Side-chain swaps in a nanobody against a bacterial GIY-YIG domain-containing protein

Target, a GIY-YIG domain-containing protein: MWFYVYILKLNNGKHYVGCTANLKERYSRHSKGHVPATRAHLPLKLIWCCSFPDRYKAYEFERYLKSGSGRAFAARHLYKAS

Starting nanobody, numbered sequentially along the chain: QVQLVESGGGLVQAGGSLRLSCAASGFIGDIEMIAWFRRAPGKEREFVAAILIDKDFEFYTDSVKGRFTISRDHAKNTVSLQMNSLRPEDTAVYYCAAMVGKGGPLSGLTYWGQGTRVTVSA

Computed backbone of the complex, before any changes:
């Protein structure tokens, strides 16, 4: 079973990092305004994702992307606009 | 400063394998992550795989999962990308990148190699 870490670009210009086992379904919920954390900033766009065979590795990477170093990495290489 | 040198690229038939190497030298103590990116002709550079130096895990873009393996040789300060079951869409110039962390003057900087070309023929 594969686990995904993903990055959304929100309408306010900020980024949201999430982790899920079902990326299609989760992105659909975000897009429909069914996720409280992002609903105020629609429309949004999935701009990057990656996959892990291990949920703990996915969780660790999500934590990294939310850290100062991970945000700098993502801004330079994953979403290129920040 | 950090210097990165990629090697191991070449021409291979679909279904074949290649092993890329990225040798790091210079001031490497603050590197937090080493990653492989690739750029196919006419396309933007995309993430392929990464390894976090302080953590014991690796991750991959969806299109290479199960086929590519990133690994690190601590004794030689090298990171390798084993590419199996290669497909024509894997054709690209592959770049090694080193992400420097910590709070020092080099924090947040990324160093790039010059790239190594991989061509996968049908």
């Amino acid at each position: 079973m594969w686990f995904y870490v993903y990055i959304l670009k929100l309408n306010n210009g900020k980024h949201y990092v999430g982790c899920t086992a079902n990326l299609k379904e989760r992105y659909s919920r975000h897009s429909k305004g069914h996720v409280p954390a992002t609903r105020a900033h629609l429309p949004l766009k999935l701009i990057w994702c990656c996959s892990f065979p291990d949920r703990y590795k996915a969780y660790e990477f999500e934590r990294y992307l939310k850290s100062g170093s991970g945000r700098a990495f993502a801004a330079r290489h994953l979403y290129k606009a920040s | 400063q950090v210097q990165l040198v990629e090697s191991g690229g070449g021409l291979v038939q679909a279904g074949g394998s290649l092993r890329l190497s990225c040798a790091a030298s210079g001031f490497i103590g603050d590197i937090e992550m080493i990653a492989w990116f690739r750029r196919a002709p006419g396309k933007e550079r995309e993430f392929v795989a990464a390894i976090l130096i302080d953590k014991d895990f690796e991750f991959y873009t969806d299109s290479v999962k199960g086929r590519f393996t990133i690994s690190r040789d601590h004794a030689k300060n090298t990171v390798s990308l084993q590419m199996n079951s290669l497909r024509p869409e894997d054709t690209a110039v592959y770049y090694c990148a080193a992400m420097v962390g910590k709070g020092g003057p080099l924090s947040g900087l990324t160093y790039w190699g010059q790239g190594t070309r991989v061509t996968v023929s049908a």

Nothing was measured at the bench; all structures and effects on binding were predicted by a model.

Mutant 1. With M33W in CDR1 and K55R in CDR2, the binder's predicted hold on the target loosened. The first swap replaced a flexible side chain with a bulky double ring, and the second kept a positive charge. Neither the mutant nor the starting design could be placed reliably on the target, so no contact explained the loss. The starting design remained the parent, meaning the best design so far and the base for the next mutant.

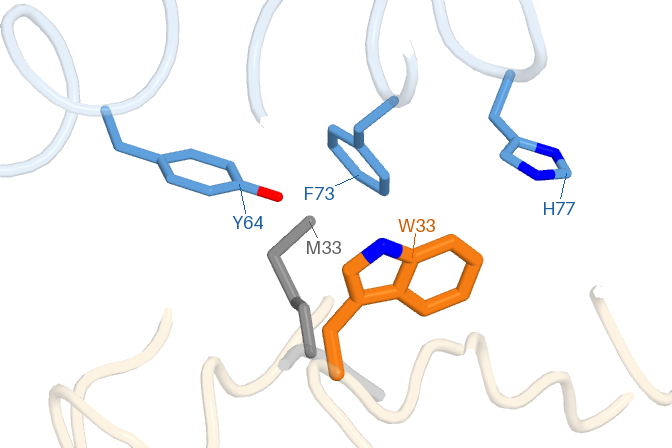
The binder's M33W swap, with the old side chain in gray, the new one in orange, and target Y64, F73 and H77 in blue. Only one of the repeated predictions is pictured each time, with dashes for its possible hydrogen bonds; the discussion ignores those that don't recur across predictions.

Mutant 2. The short version for D54R in CDR2: likely little or no change in binding. Aspartate to arginine reversed a charge, which can matter greatly beside a charged partner, but the binder's position was uncertain both before and after, and no partner could be identified. The swap was not kept.

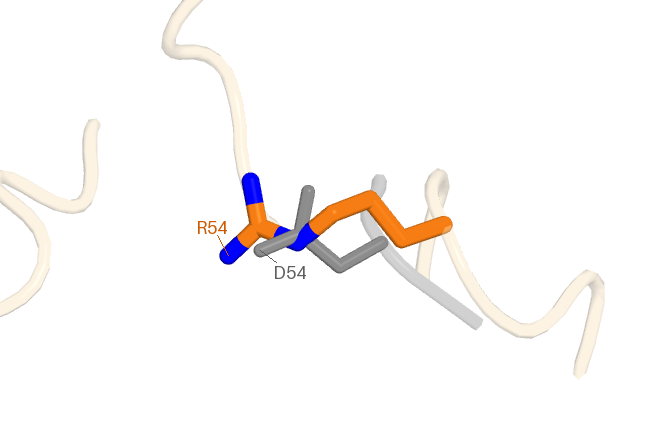
The binder's D54R swap, with no target residue near enough to be drawn.

Mutant 3. Modelling G101Y and G108Q, both in CDR3, suggested poorer binding to the target. Glycine allows backbone shapes that other residues resist, so replacing two may have restricted the loop. There was no trustworthy complex to check that idea against, and the parent stayed.

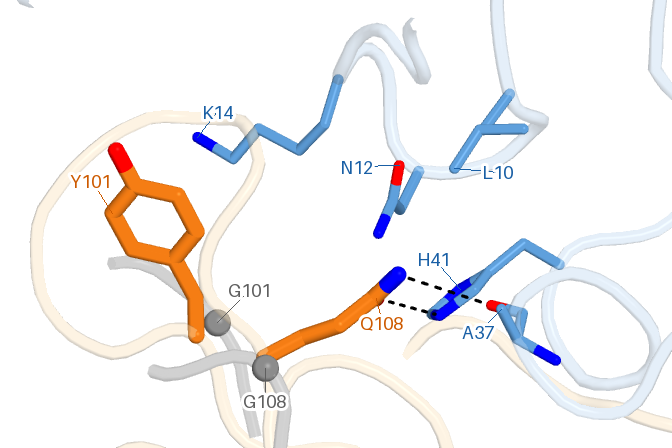
G101Y and G108Q, with the old binder laid onto the new pose and target L10, N12, K14, A37 and H41 drawn.

Mutant 4. F59L in CDR2 and T110N in CDR3 of the binder: predicted binding went down against the parent. Position 59 lost its aromatic ring but stayed hydrophobic, while position 110 traded one small polar group for another. The docking was still unresolved, so neither swap could be singled out, and both were dropped.

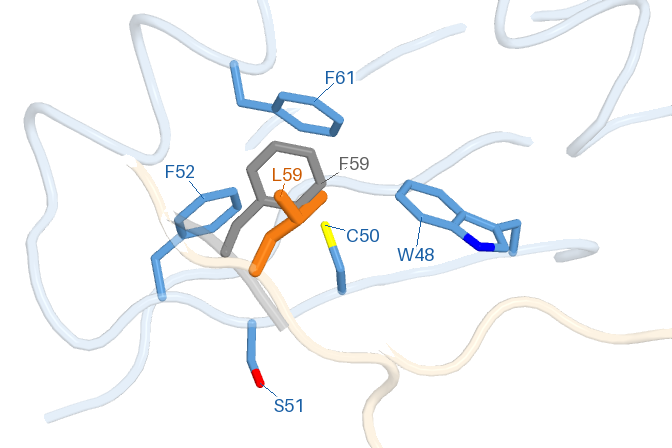
The binder's F59L swap with target W48, C50, S51, F52 and F61.

Mutant 5. E58T in CDR2 and L109I in CDR3 rendered the binder less potent in the prediction. One swap removed a negative charge, and the other moved a hydrophobic branch closer to the backbone. No dependable contacts were available to account for the result, and the parent was unchanged.

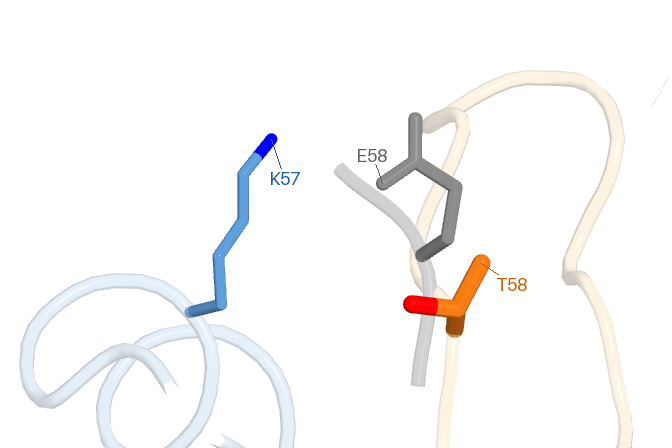
The binder's E58T swap with target K57.

Mutant 6. With K55D alone, the modelled grip on the target weakened. A long, positive CDR2 side chain became a short, negative one. Although the loss belonged to this one swap, its structural cause was unclear because neither design had a settled place on the target. Lysine was retained.

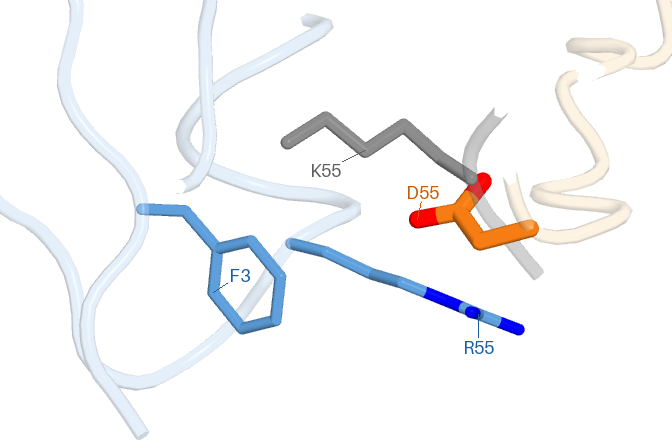
K55D, with the old binder superimposed on the new pose and target F3 and R55 drawn.

Mutant 7. The short version for E32F in CDR1 and E58G in CDR2: likely better binding. For the first time, the binder took up a well-defined position. Its new F32 lay against Y64 in a target helix, while G58 only grazed P53 in a target loop. A phenyl ring plausibly suited the tyrosine better than a charged glutamate did, though removing the charge or freeing the backbone at position 58 could also have helped. The swaps were not separated, and both passed into the new parent.

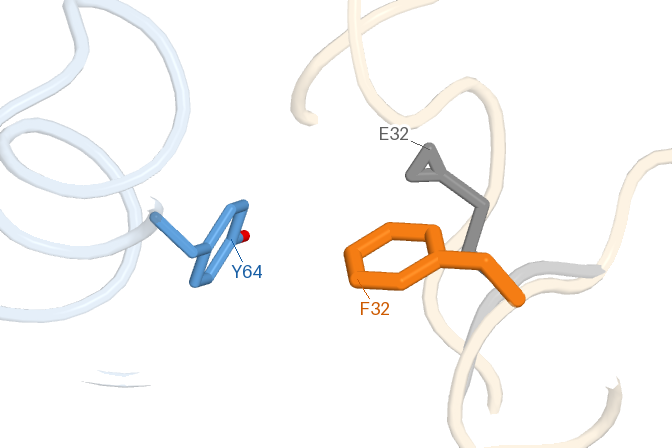
E32F, with the old binder laid onto the new pose and target Y64 drawn.

Mutant 8. Modelling K55D on this new parent suggested much poorer binding. Binder K55 had formed a salt bridge with target E60, and after the swap the complex was no longer well defined. In this parent, aspartate probably cost an attraction and put a negative charge near another. The swap was discarded.

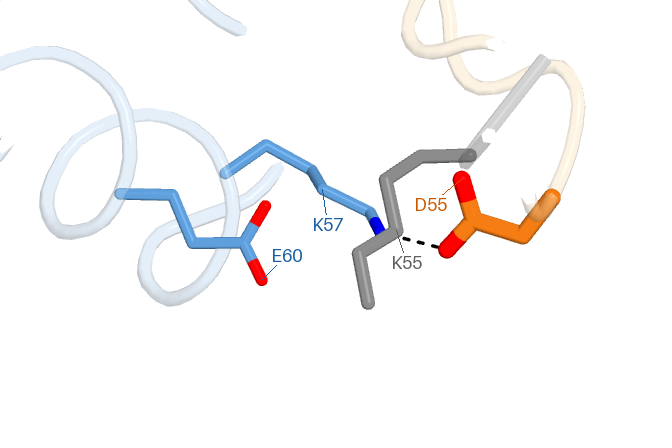
The binder's K55D swap with target K57 and E60.

Mutant 9. F32L and G108Y on the binder: predicted binding fell below the parent's. Binder F32 had rested on target Y64, whereas G108 in CDR3 had made no consistent contact. The mutant could not be docked with confidence. Leucine may have been a poorer partner for the tyrosine ring, or the large new side chain at 108 may have disturbed CDR3. Neither swap went forward.

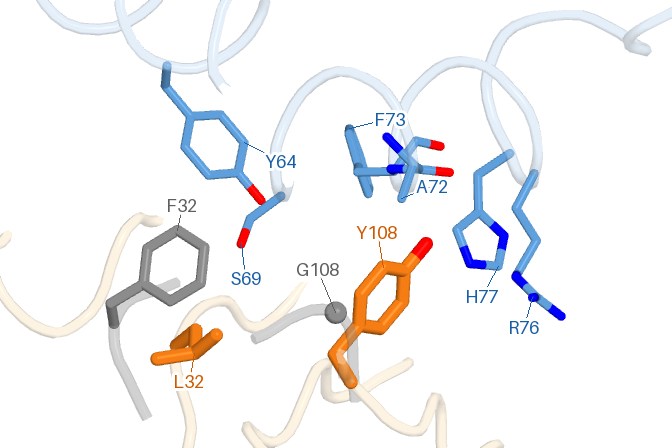
The binder's F32L and G108Y swaps with target Y64, S69, A72, F73, R76 and H77.

Mutant 10. M33F in CDR1 and F57T in CDR2 made the binder more potent, according to the model. Binder M33 had touched target F61 and F73; phenylalanine kept both and also reached Y64, apparently fitting this cluster of helical aromatic residues more fully. Binder F57 had spread across target F52, P53, D54 and K57, and the smaller threonine retained only K57. The added aromatic packing was an appealing explanation, but relief from bulk at binder position 57 could not be excluded. This mutant became the parent.

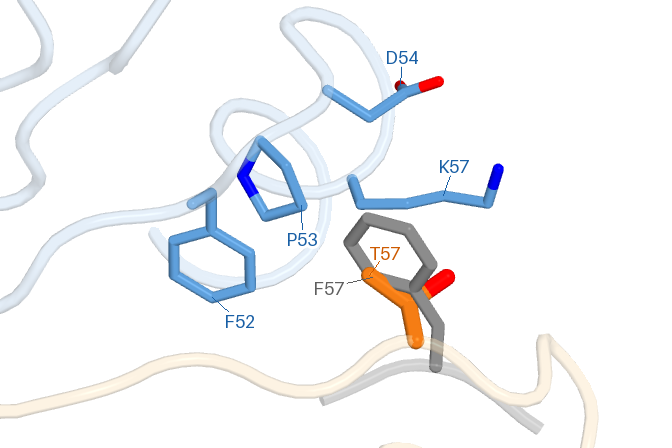
The binder's F57T swap with target F52, P53, D54 and K57.

Mutant 11. With K55R and F59W, both in CDR2, the predicted hold loosened sharply. In the parent, binder K55 leaned on target K57, and binder F59 sat against C50 and F52 of a target strand and F61 of a helix. The mutant had no reliable placement. Tryptophan may have been too large for the space between strand and helix, although arginine near target K57 could also have hurt. The parent stayed.

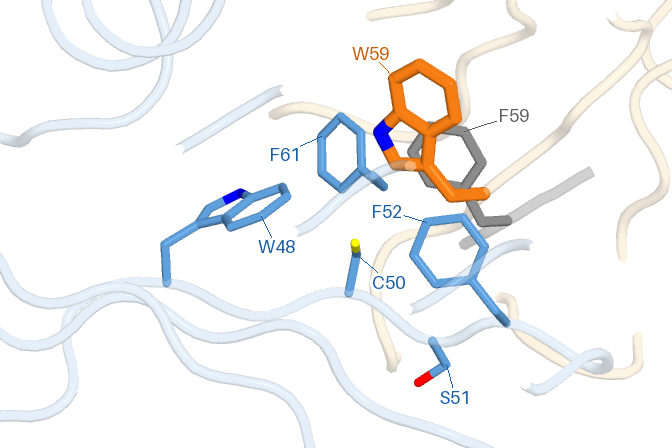
The binder's F59W swap with target W48, C50, S51, F52 and F61.

Mutant 12. The short version for K55D, now on the parent carrying F33 and T57: likely better binding. Here binder K55 had simply lain against target K57, without its earlier bridge to E60. Aspartate formed a salt bridge with K57, and neighbouring binder D54 gained one too, while framework F37 lost contact with target F73. The same swap had hurt in mutants 6 and 8. The likely difference from mutant 8 was that lysine no longer had a bridge to lose, so the value of a charge depended on its surroundings. D55 was carried forward.

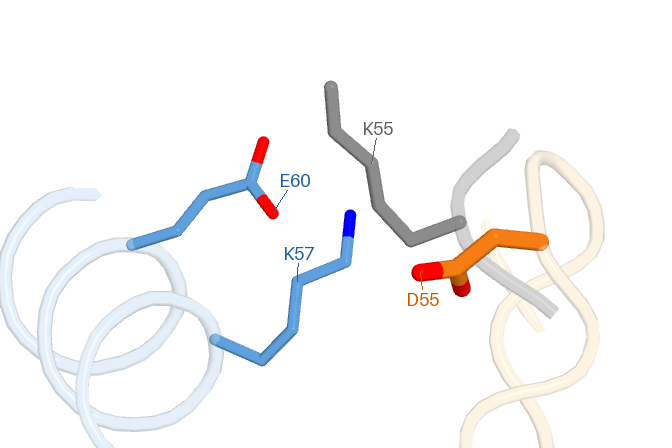
The binder's K55D swap with target K57 and E60.

Mutant 13. Modelling F33Y suggested far poorer binding to the target. Binder F33 had nestled among target F61, Y64 and F73, and adding a single hydroxyl left the docking uncertain. A buried hydroxyl needs both room and a hydrogen-bond partner, and this aromatic cluster presumably lacked one or both. Phenylalanine was kept.

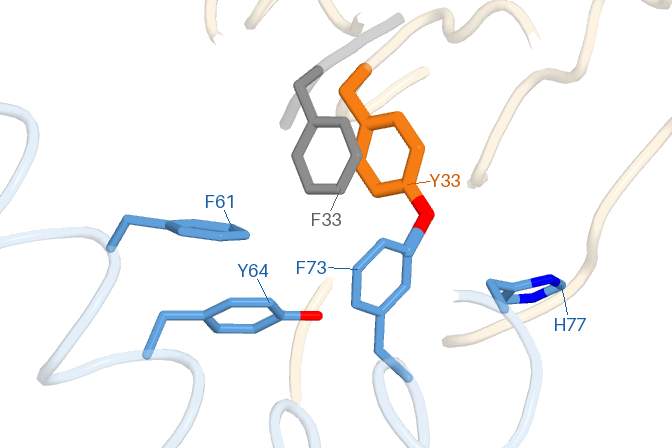
The binder's F33Y swap with target F61, Y64, F73 and H77.

Mutant 14. D54L in CDR2 and S107N in CDR3 of the binder: computed binding dropped far below the parent's. Binder D54 had bridged to target K57 while sitting near the like charge of E60, and binder S107 had hydrogen-bonded to target S69. No contacts could be trusted in the mutant. Leucine could not form the bridge, and the longer asparagine may have spoiled the hydrogen bond, but their shares of the loss were unknown. Both were dropped.

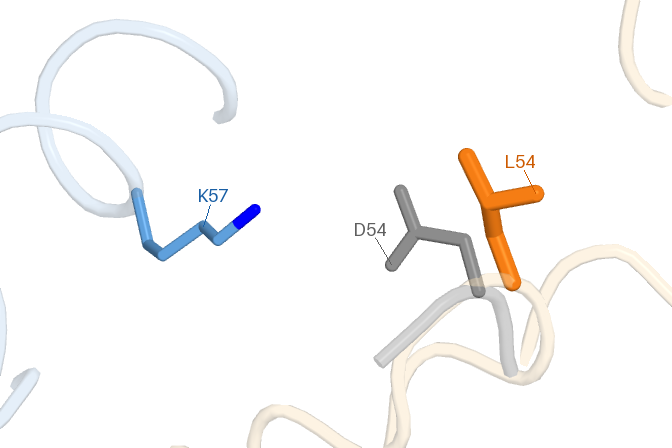
The binder's D54L swap with target K57.

Mutant 15. F32L and D55K rendered the binder much less potent in the prediction. Binder L32 still touched target Y64. The restored K55 lay against target K57 and bridged to E60, and binder F37 regained target F73. However, binder positions 54 and 55 both lost their salt bridges to K57, although D54 also escaped the nearby charge of E60. The lost bridges, the lost ring at 32, or both probably outweighed the gains. The parent was retained.

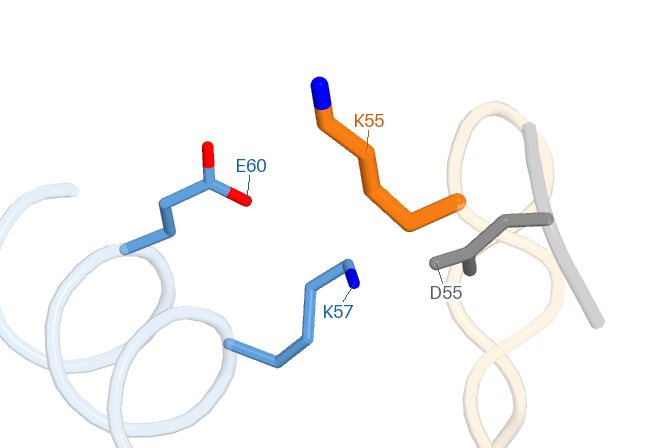
The binder's D55K swap with target K57 and E60.

Mutant 16. With D54R in CDR2 and M99V in CDR3, the predicted hold on the target tightened greatly. Binder D54 had been attracted to target K57 but close to negative E60; arginine gave up the bridge and only brushed E60. Binder V99 met target F73 as methionine had, and binder D55 kept its bridge while coming near E60. Less negative charge in CDR2 may have helped, as may a more rigid side chain against F73, but the contacts did not explain so large a gain. D54R alone had changed little in mutant 2, though on a different parent. Both swaps were kept.

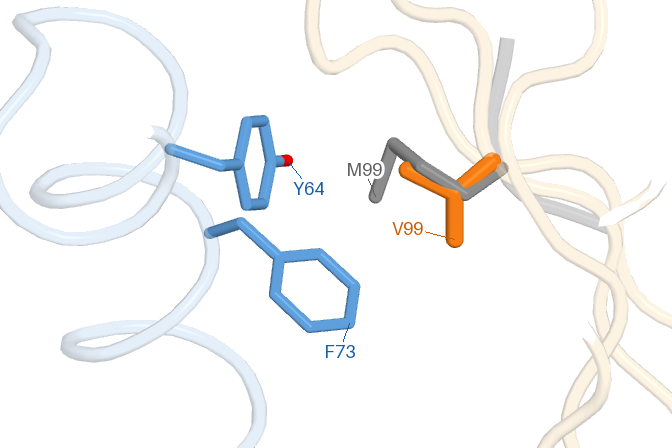
The binder's M99V swap with target Y64 and F73.

Mutant 16 was the best design overall, with a confidently modelled interface and far better predicted binding than the start. It carried E32F, M33F, D54R, K55D, F57T, E58G and M99V.

Final sequence: QVQLVESGGGLVQAGGSLRLSCAASGFIGDIFFIAWFRRAPGKEREFVAAILIRDDTGFYTDSVKGRFTISRDHAKNTVSLQMNSLRPEDTAVYYCAAVVGKGGPLSGLTYWGQGTRVTVSA

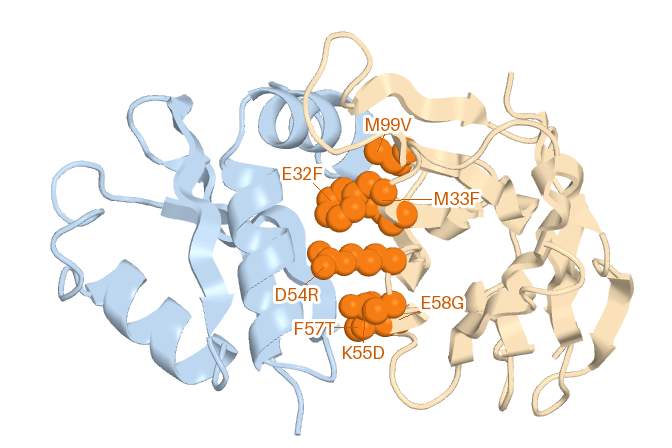
The whole final complex, with the target in pale blue, the binder in pale orange, and side chains that differ from the start as orange spheres.

Against this target, the predictions favored a hydrophobic, largely aromatic binding face. Phenylalanines at binder positions 32 and 33 covered the target's F61, Y64 and F73 cluster, with a compact valine at 99 also against F73. Binder F59 spanned target C50, F52 and F61. The framework extended this face: binder F37 met target F73, H77 and L78, binder F47 met W48 and L78, and binder W112 met H77. Binder Y60 and K65 both lay against target W2, with Y60 making a backbone hydrogen bond to target S51 and K65 a hydrogen bond to target Y4. These framework positions were never varied, so their preferences remained untested.

Around target K57, the predictions favored aspartate at binder position 55, flanked by L52 and a small T57, but only once F33 and T57 were present. Arginine at 54 and glycine at 58 were favored only as parts of paired swaps, and serine at 107 preserved a hydrogen bond to target S69. The clearest thing to avoid was a hydroxyl on the ring at binder position 33. With less certainty, because each came with a second swap, the predictions also argued against leucine at 32 or 54, leucine or tryptophan at 59, asparagine at 107, larger residues in place of G108, and a return to lysine at 55.